Engineer: The target is a YgiT-type zinc finger protein from Chloroflexota, and the binder is a nanobody.

Target sequence: MSMCEYCDTNESQVLKRVTVTRQRHGQWYIFEDVPALVCPHCGHRYFDAEVLEAMESRMRDMPADARAVTAYAISLSEKTA

Starting nanobody: QVQLVESGGGLVQAGGSLRLSCAASGFTSSIAYAYWYRQAPGKEREWVAAIHWRLGLTEYADSVKGRFTISRDNAKNTVYLQMNSLKPEDTAVYYCYVIARDVYWGQGTQVTVSA

Co-folded model of the target and the binder:
Amino acid sequence: MSMCEYCDTNESQVLKRVTVTRQRHGQWYIFEDVPALVCPHCGHRYFDAEVLEAMESRMRDMPADARAVTAYAISLSEKTA
Amino acid sequence: QVQLVESGGGLVQAGGSLRLSCAASGFTSSIAYAYWYRQAPGKEREWVAAIHWRLGLTEYADSVKGRFTISRDNAKNTVYLQMNSLKPEDTAVYYCYVIARDVYWGQGTQVTVSA
């Protein structure tokens, strides 16, 4: 197993399923159950190139069973009168 | 043509074992991950097990830990699910699922566990 590039631990990475948000052409996507290798020491997530390509493919050709969700855009730069 | 074909399902008594196979063909690039999912009548599809193809790292749903083992044979491009100590609650259609630059589903194989 390769060392973690962030913390140089020898600890083996752990396979986990994570939630990932992506933005494409101004649209936000939430990907559930995305496989990642996770450093148990620092928590950094590593994604295989094929996984990233699969997510891109799903954004390009969104499946009919995709579930719409609601989100709020909240500004921290809002002026107070 | 990418194809995933499951086999090995059937009827088995509680406490018994089955081994499912998923033969992958038509892939020109590497498989990154392979999974088994299952869907019981009237229930949502649920994840069962996952394997990272290159590294062989595995993860299991809590409901099957210690009873099921996912593995793969790189030479045969095949994913397996060894199911031991089967319970009636394991009755479902089992689906193979693969990530390799896109996502692919198999057609499913029925597993029925009788009391």

Where is the site?

Analyst: It spans target strands carrying Leu15, Pro35 and Leu37, loop residues including Met1 and Asp48, and a helical stretch from Ala49 to Arg58. Numbering is sequential along each chain, with no antibody scheme. Every structure and effect on binding here is computed rather than measured.

Engineer: With the starting nanobody as the baseline, does the S30K and R101S variant gain or lose affinity?

Analyst: It is predicted to lose affinity. Binder Arg101, in CDR3, rests against target Glu50 and Glu53, forming a salt bridge with the latter, while Ser30 in CDR1 only grazes Glu50. The variant has no reliable pose, but serine is plausibly too short to cover those glutamates from position 101.

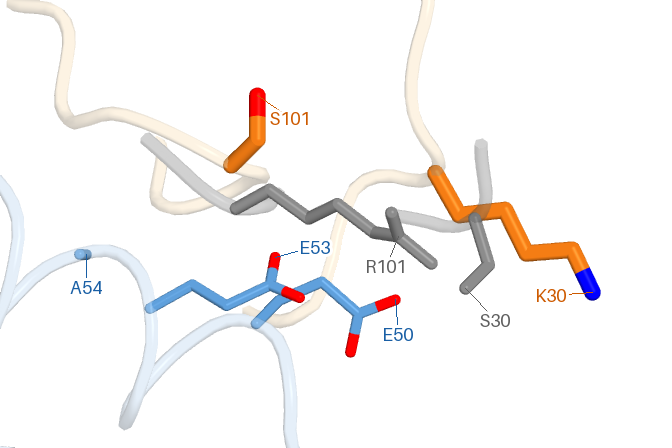
R101S and S30K are shown near target Glu50, Glu53 and Ala54, with old side chains gray, new ones orange and target residues blue. The close-ups each come from a single predicted structure, whose polar contacts are dashed; the text counts only contacts that most of the models share.

Engineer: Tighter or looser binding after L57D and D102T?

Analyst: Much looser, by prediction. Binder Leu57 in CDR2 lies against target Met1 and Leu15, and Asp102 in CDR3 hydrogen-bonds to target Ser57. The new contacts are uncertain. A charge beside hydrophobic residues could be costly, as could losing that bond.

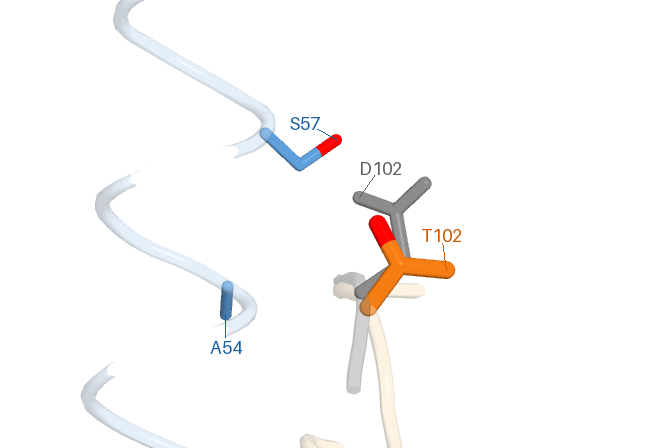
D102T is overlaid on the baseline pose beside target Ala54 and Ser57.

Engineer: Are A32W and E59I likely to hurt the interaction?

Analyst: Yes, they are expected to hurt it badly. Binder Ala32 in CDR1 sits against target Glu50, and Glu59 in CDR2 skims target Leu15. No dependable pose emerges. Tryptophan may be too bulky for the alanine's space, though its effect isn't isolated.

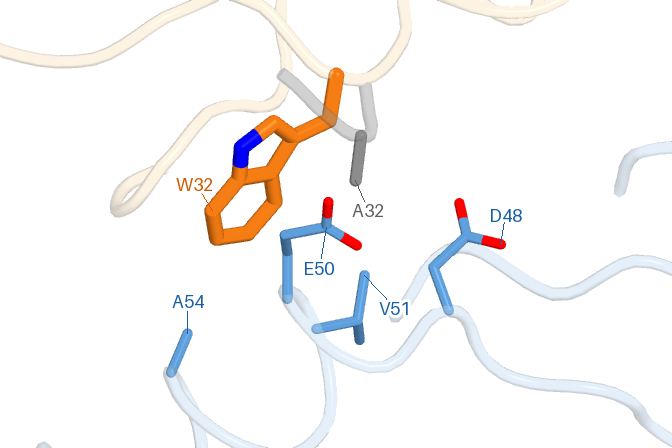
A32W is shown with target Asp48, Glu50, Val51 and Ala54.

Engineer: Do Y33N and A50L strengthen binding?

Analyst: No, they are predicted to weaken it. Binder Tyr33 in CDR1 covers a hydrophobic patch of target Leu15, Pro35 and Val51, while Ala50 in CDR2 just reaches Leu15. The variant can't be placed confidently, but a small, polar asparagine would presumably cover that patch poorly.

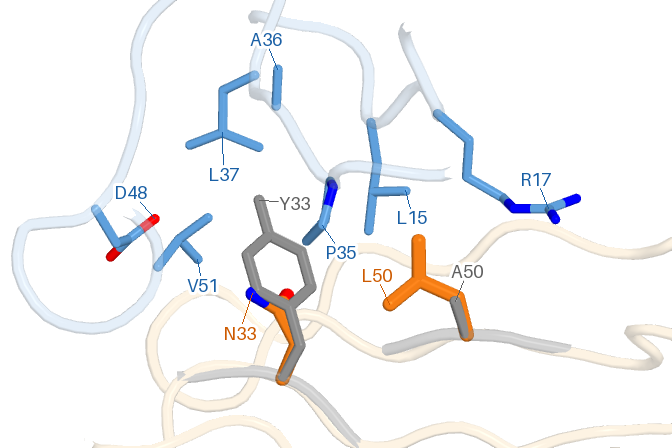
Y33N and A50L are overlaid on the baseline pose near target Leu15, Pro35 and Val51.

Engineer: Do H52N and A100S damage the interface?

Analyst: Yes, modelled binding suffers. Binder His52 in CDR2 leans on target Leu37 and hydrogen-bonds to Asp48, whereas Ala100 in CDR3 hardly meets target Glu50. The new arrangement is unresolved. Asparagine can form hydrogen bonds, but may lack the ring's reach and packing surface.

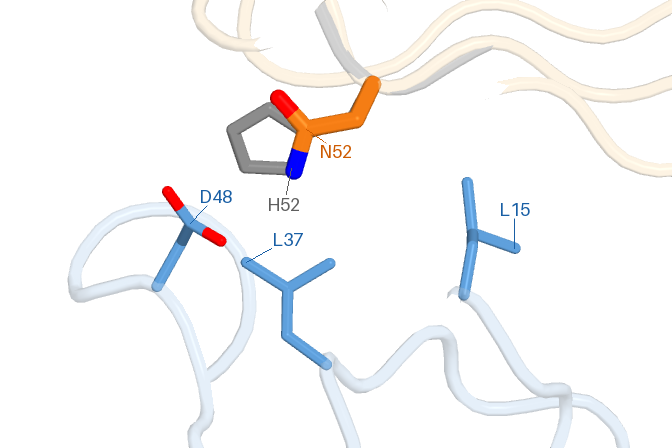
H52N is overlaid on the baseline pose near target Leu15, Leu37 and Asp48.

Engineer: Does H52F with L55W gain or lose affinity?

Analyst: It is expected to lose affinity. Phenylalanine keeps a ring at binder position 52 but cannot make histidine's hydrogen bond to target Asp48. Tryptophan adds bulk in CDR2 where Leu55 brushes target Leu37. Without a trustworthy pose, either could be responsible.

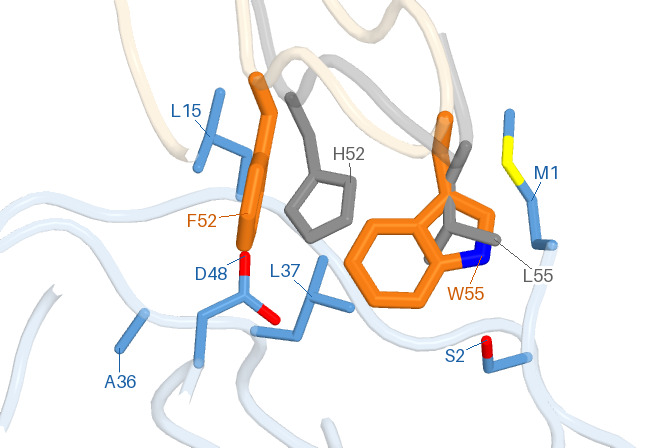
H52F and L55W are shown with target Met1, Ser2, Leu37 and Asp48.

Engineer: Tighter or looser after L55G and L57V?

Analyst: Far looser, as computed. Both CDR2 leucines shrink, the one at 55 from the edge of target Leu37 and the one at 57 from target Met1 and Leu15. The pose is uncertain, but they may give up hydrophobic contact, and glycine may loosen the loop.

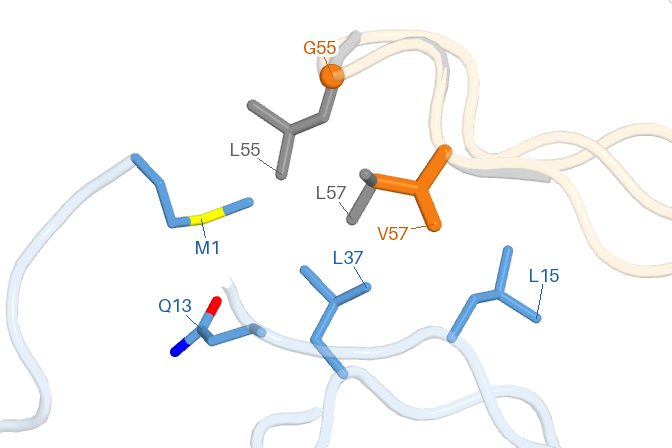
L57V and L55G are overlaid on the baseline pose near target Met1, Leu15 and Leu37.

Engineer: Would S30T and I99S hurt the interaction?

Analyst: Yes, the prediction is that they do. Binder Ile99 in CDR3 nestles against target Pro35 and Val51, while binder Ser30 has little contact with target Glu50. No convincing pose results. Losing isoleucine's nonpolar surface seems the likelier cause.

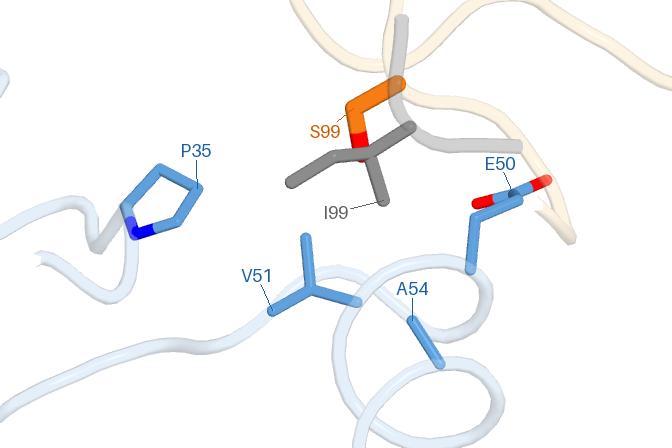
I99S is shown with target Pro35, Glu50, Val51 and Ala54.

Engineer: Do A32S and R101Y strengthen binding?

Analyst: Yes, predicted binding improves, and this variant becomes the baseline. Binder Ser32 keeps alanine's contact with target Glu50 and adds a hydrogen bond to Asp48. Binder Tyr101 gives up the salt bridge but still lies against target Glu50 and Glu53. A small hydroxyl group seems to suit the aspartate, and a ring can cover the glutamates' carbon chains, but neither substitution can be credited alone.

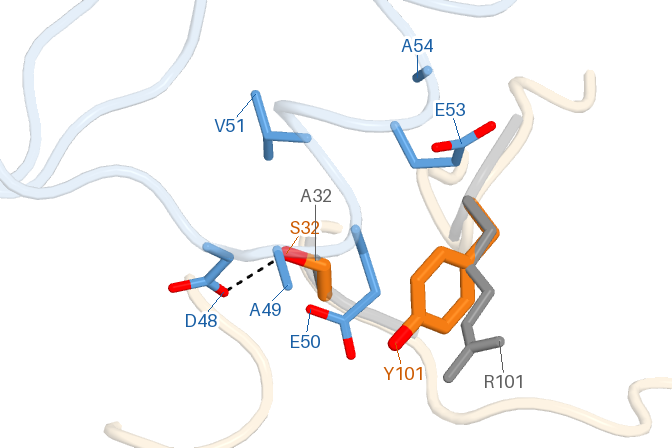
R101Y and A32S are shown with target Asp48, Glu50 and Glu53.

Engineer: On that baseline, do Y33N and T58L damage the interface?

Analyst: Yes, computed binding suffers greatly. Binder Tyr33 again loses the ring that covers target Leu15, Pro35 and Val51, while Thr58 in CDR2 only skirts Leu15. The new contacts can't be determined, but two losses with different partner substitutions point toward Y33N.

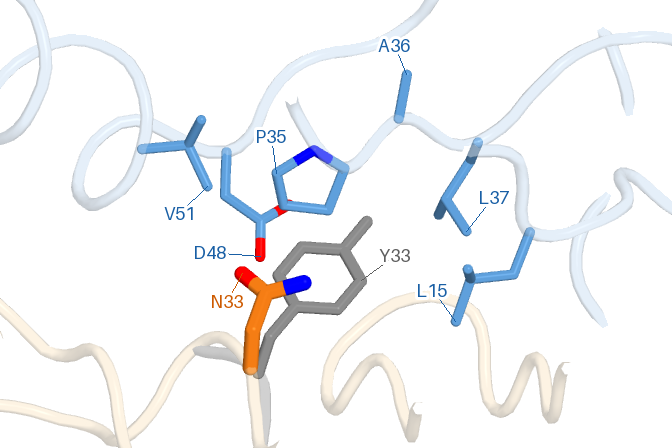
Y33N is overlaid on the baseline pose near target Leu15, Pro35 and Val51.

Engineer: Does L57E with V103L gain or lose affinity?

Analyst: It is predicted to lose a great deal. In this baseline, binder Leu57 only brushes target Ser2, Gln13, Leu15 and Leu37, and Val103 in CDR3 grazes target Ala54 and Arg58. The variant has no reliable pose. Charge near the target's leucines may be unwelcome, though such light contacts don't explain so large a loss.

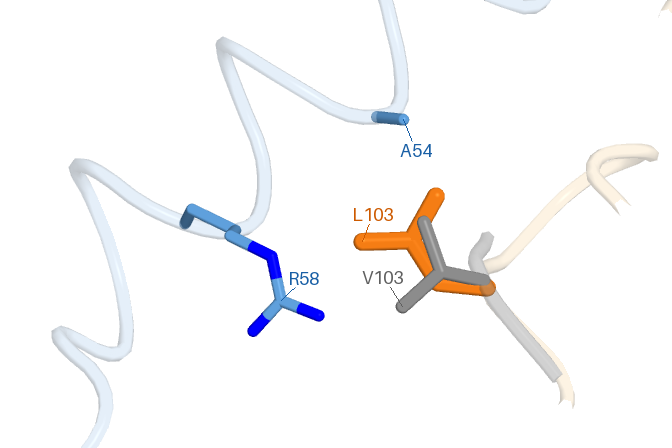
V103L is overlaid on the baseline pose beside target Ala54 and Arg58.

Engineer: Tighter or looser after I51M and E59D?

Analyst: Neither, really, in the prediction, so the baseline stays. In CDR2, binder position 51 is marginal to target Leu15 as either residue. Binder Glu59 rests on that leucine and the shorter Asp59 scarcely reaches it, which suggests this contact contributes little.

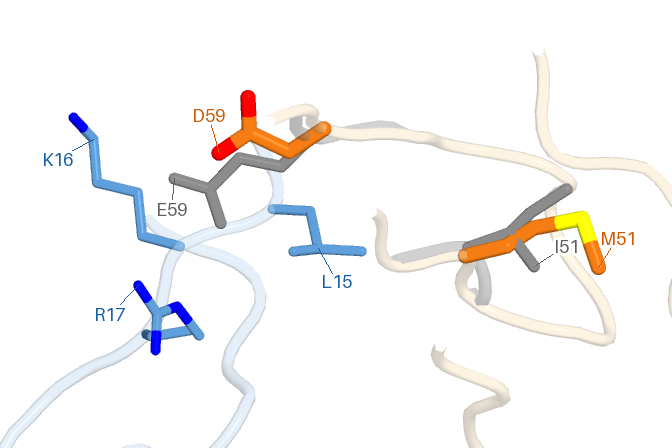
E59D and I51M are shown with target Leu15, Lys16 and Arg17.

Engineer: Are S32Y and Y101F likely to hurt the interaction?

Analyst: Yes, the expected harm is large. Binder Ser32 hydrogen-bonds to target Asp48 and sits against Glu50, where tyrosine may not fit. Binder Tyr101, on target Glu50 and Glu53, loses only its hydroxyl. With no dependable pose, crowding is an inference, though it agrees with the A32W variant.

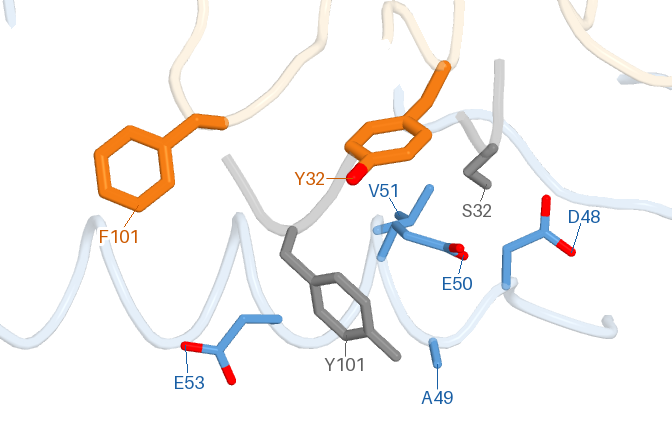
S32Y and Y101F are shown with target Asp48, Glu50 and Glu53.

Engineer: Does Y101F with S30N strengthen binding?

Analyst: No, it is predicted to be neutral, and neither substitution is kept. Binder Phe101 stays against target Glu50 and Glu53 and adds a backbone-to-backbone hydrogen bond with Ala54. Binder Asn30 loses the hydrogen bond that Ser30 makes to target Glu50 in this baseline. Unless these effects cancel, the tyrosine hydroxyl is dispensable, which implicates S32Y in the previous variant.

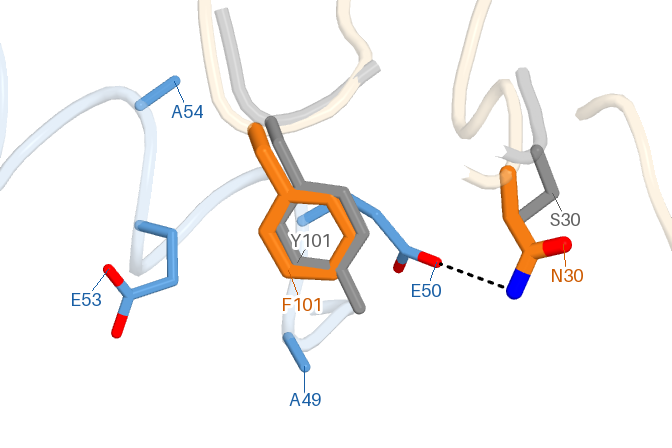
Y101F and S30N are shown with target Glu50, Glu53 and Ala54.

Engineer: Do Y35Q and V103T damage the interface?

Analyst: No, modelled binding benefits greatly, and this variant becomes the baseline. Binder Thr103 hydrogen-bonds to target Arg58, which valine only grazes. In CDR1, Tyr35 rests on target Pro35, whereas Gln35 lightly meets Pro35 and Arg17. Binder Tyr101 also gains contact with target Ala49. Threonine is about valine's size but offers an oxygen, which plausibly suits arginine, although removing the ring at 35 may also let the binder settle differently.

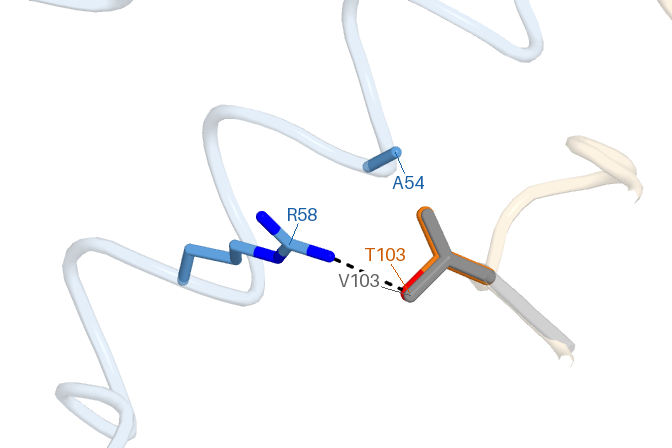
V103T is shown with target Ala54 and Arg58.

Engineer: From there, does S30T with Y101R gain or lose affinity?

Analyst: Likely neither; predicted affinity holds, and the baseline is unchanged. Binder Thr30 loses serine's hydrogen bond to target Glu50. Binder Arg101 no longer rests on target Ala49, but covers Glu50 and Glu53 and bonds to Ala54 through their backbones. Position 101 appears to accept several large side chains, charged or not.

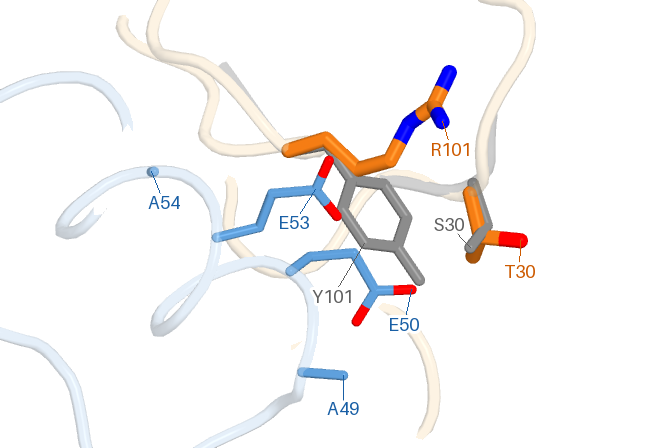
Y101R and S30T are shown with target Ala49, Glu50, Glu53 and Ala54.

Engineer: Tighter or looser after Y33W and L55I?

Analyst: Looser, as modelled. Binder Trp33 retains target Leu15 and Pro35 but trades Val51 for Ala36 and Leu37. Binder Leu55 now lies against target Met1 and Ser2, whereas Ile55 just skims Met1 and Leu37. Elsewhere, binder Ser32 and His52 gain packing against target Asp48, while binder Ala50 and Tyr101 lose theirs against target Leu15 and Ala49, respectively. The larger ring may shift the fit, or isoleucine's branching may cost useful contact.

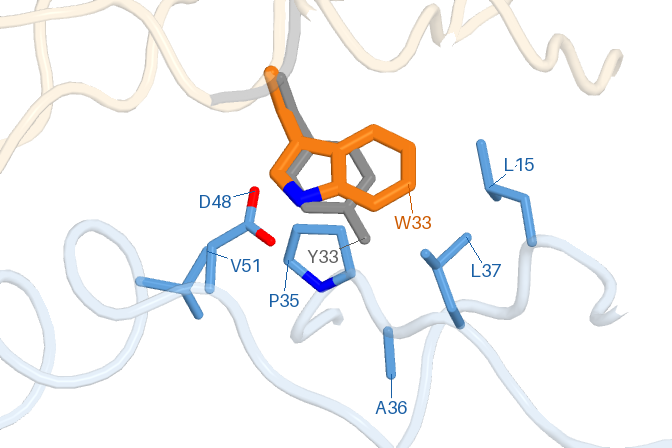
Y33W is shown with target Leu15, Pro35, Ala36, Leu37 and Val51.

Engineer: Would L57E and Y97W hurt the interaction?

Analyst: Yes, severely, according to the prediction. Binder Tyr97 in CDR3 hydrogen-bonds to target Arg58, while Trp97 makes no consistent contact. Binder Glu57 settles against target Leu37, which Leu57 only brushes. Binder Ser30 also loses its bond to target Glu50, and binder Ile99 and Tyr101 lose packing against target Pro35 and Ala49, respectively. Both the missing partner for arginine and a charge against leucine could contribute.

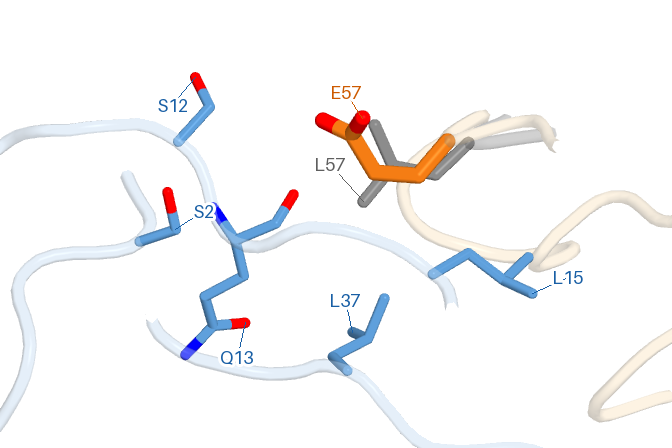
L57E is shown with target Ser2, Gln13, Leu15 and Leu37.

Engineer: Which design is best overall?

Analyst: The one carrying A32S, Y35Q, R101Y and V103T. Its predicted binding is far better than the start's, with moderate confidence in the modelled interface.

Final nanobody: QVQLVESGGGLVQAGGSLRLSCAASGFTSSISYAQWYRQAPGKEREWVAAIHWRLGLTEYADSVKGRFTISRDNAKNTVYLQMNSLKPEDTAVYYCYVIAYDTYWGQGTQVTVSA

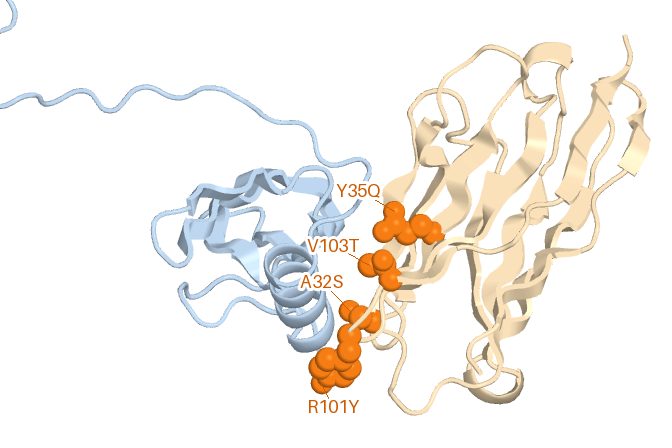
The final complex has the target in pale blue, the binder in pale orange and the side chains that differ from the start as orange spheres.

Engineer: What does this target want from a binder?

Analyst: The predictions favor hydrophobic cover over the target's strands and hydrogen bonds to its charged residues, though paired substitutions make each position's role an inference. Binder Tyr33 and Ile99 cover the patch of target Leu15, Pro35 and Val51, and leucines are favored at binder positions 55 and 57. Target Asp48 is met by a small serine at binder position 32 and histidine at 52, and target Arg58 by the hydroxyl-bearing Tyr97 and Thr103. Binder position 101 suits a large side chain over target Glu50 and Glu53, whether tyrosine, phenylalanine or arginine. Positions 30, 51 and 59 appear to tolerate conservative changes.

In the binder, the predictions argue against bulky aromatics at 32, acidic residues at 57, shrinking the CDR2 leucines, replacing His52, small polar residues at 33, 99 or 101, and tryptophan at 33 or 97.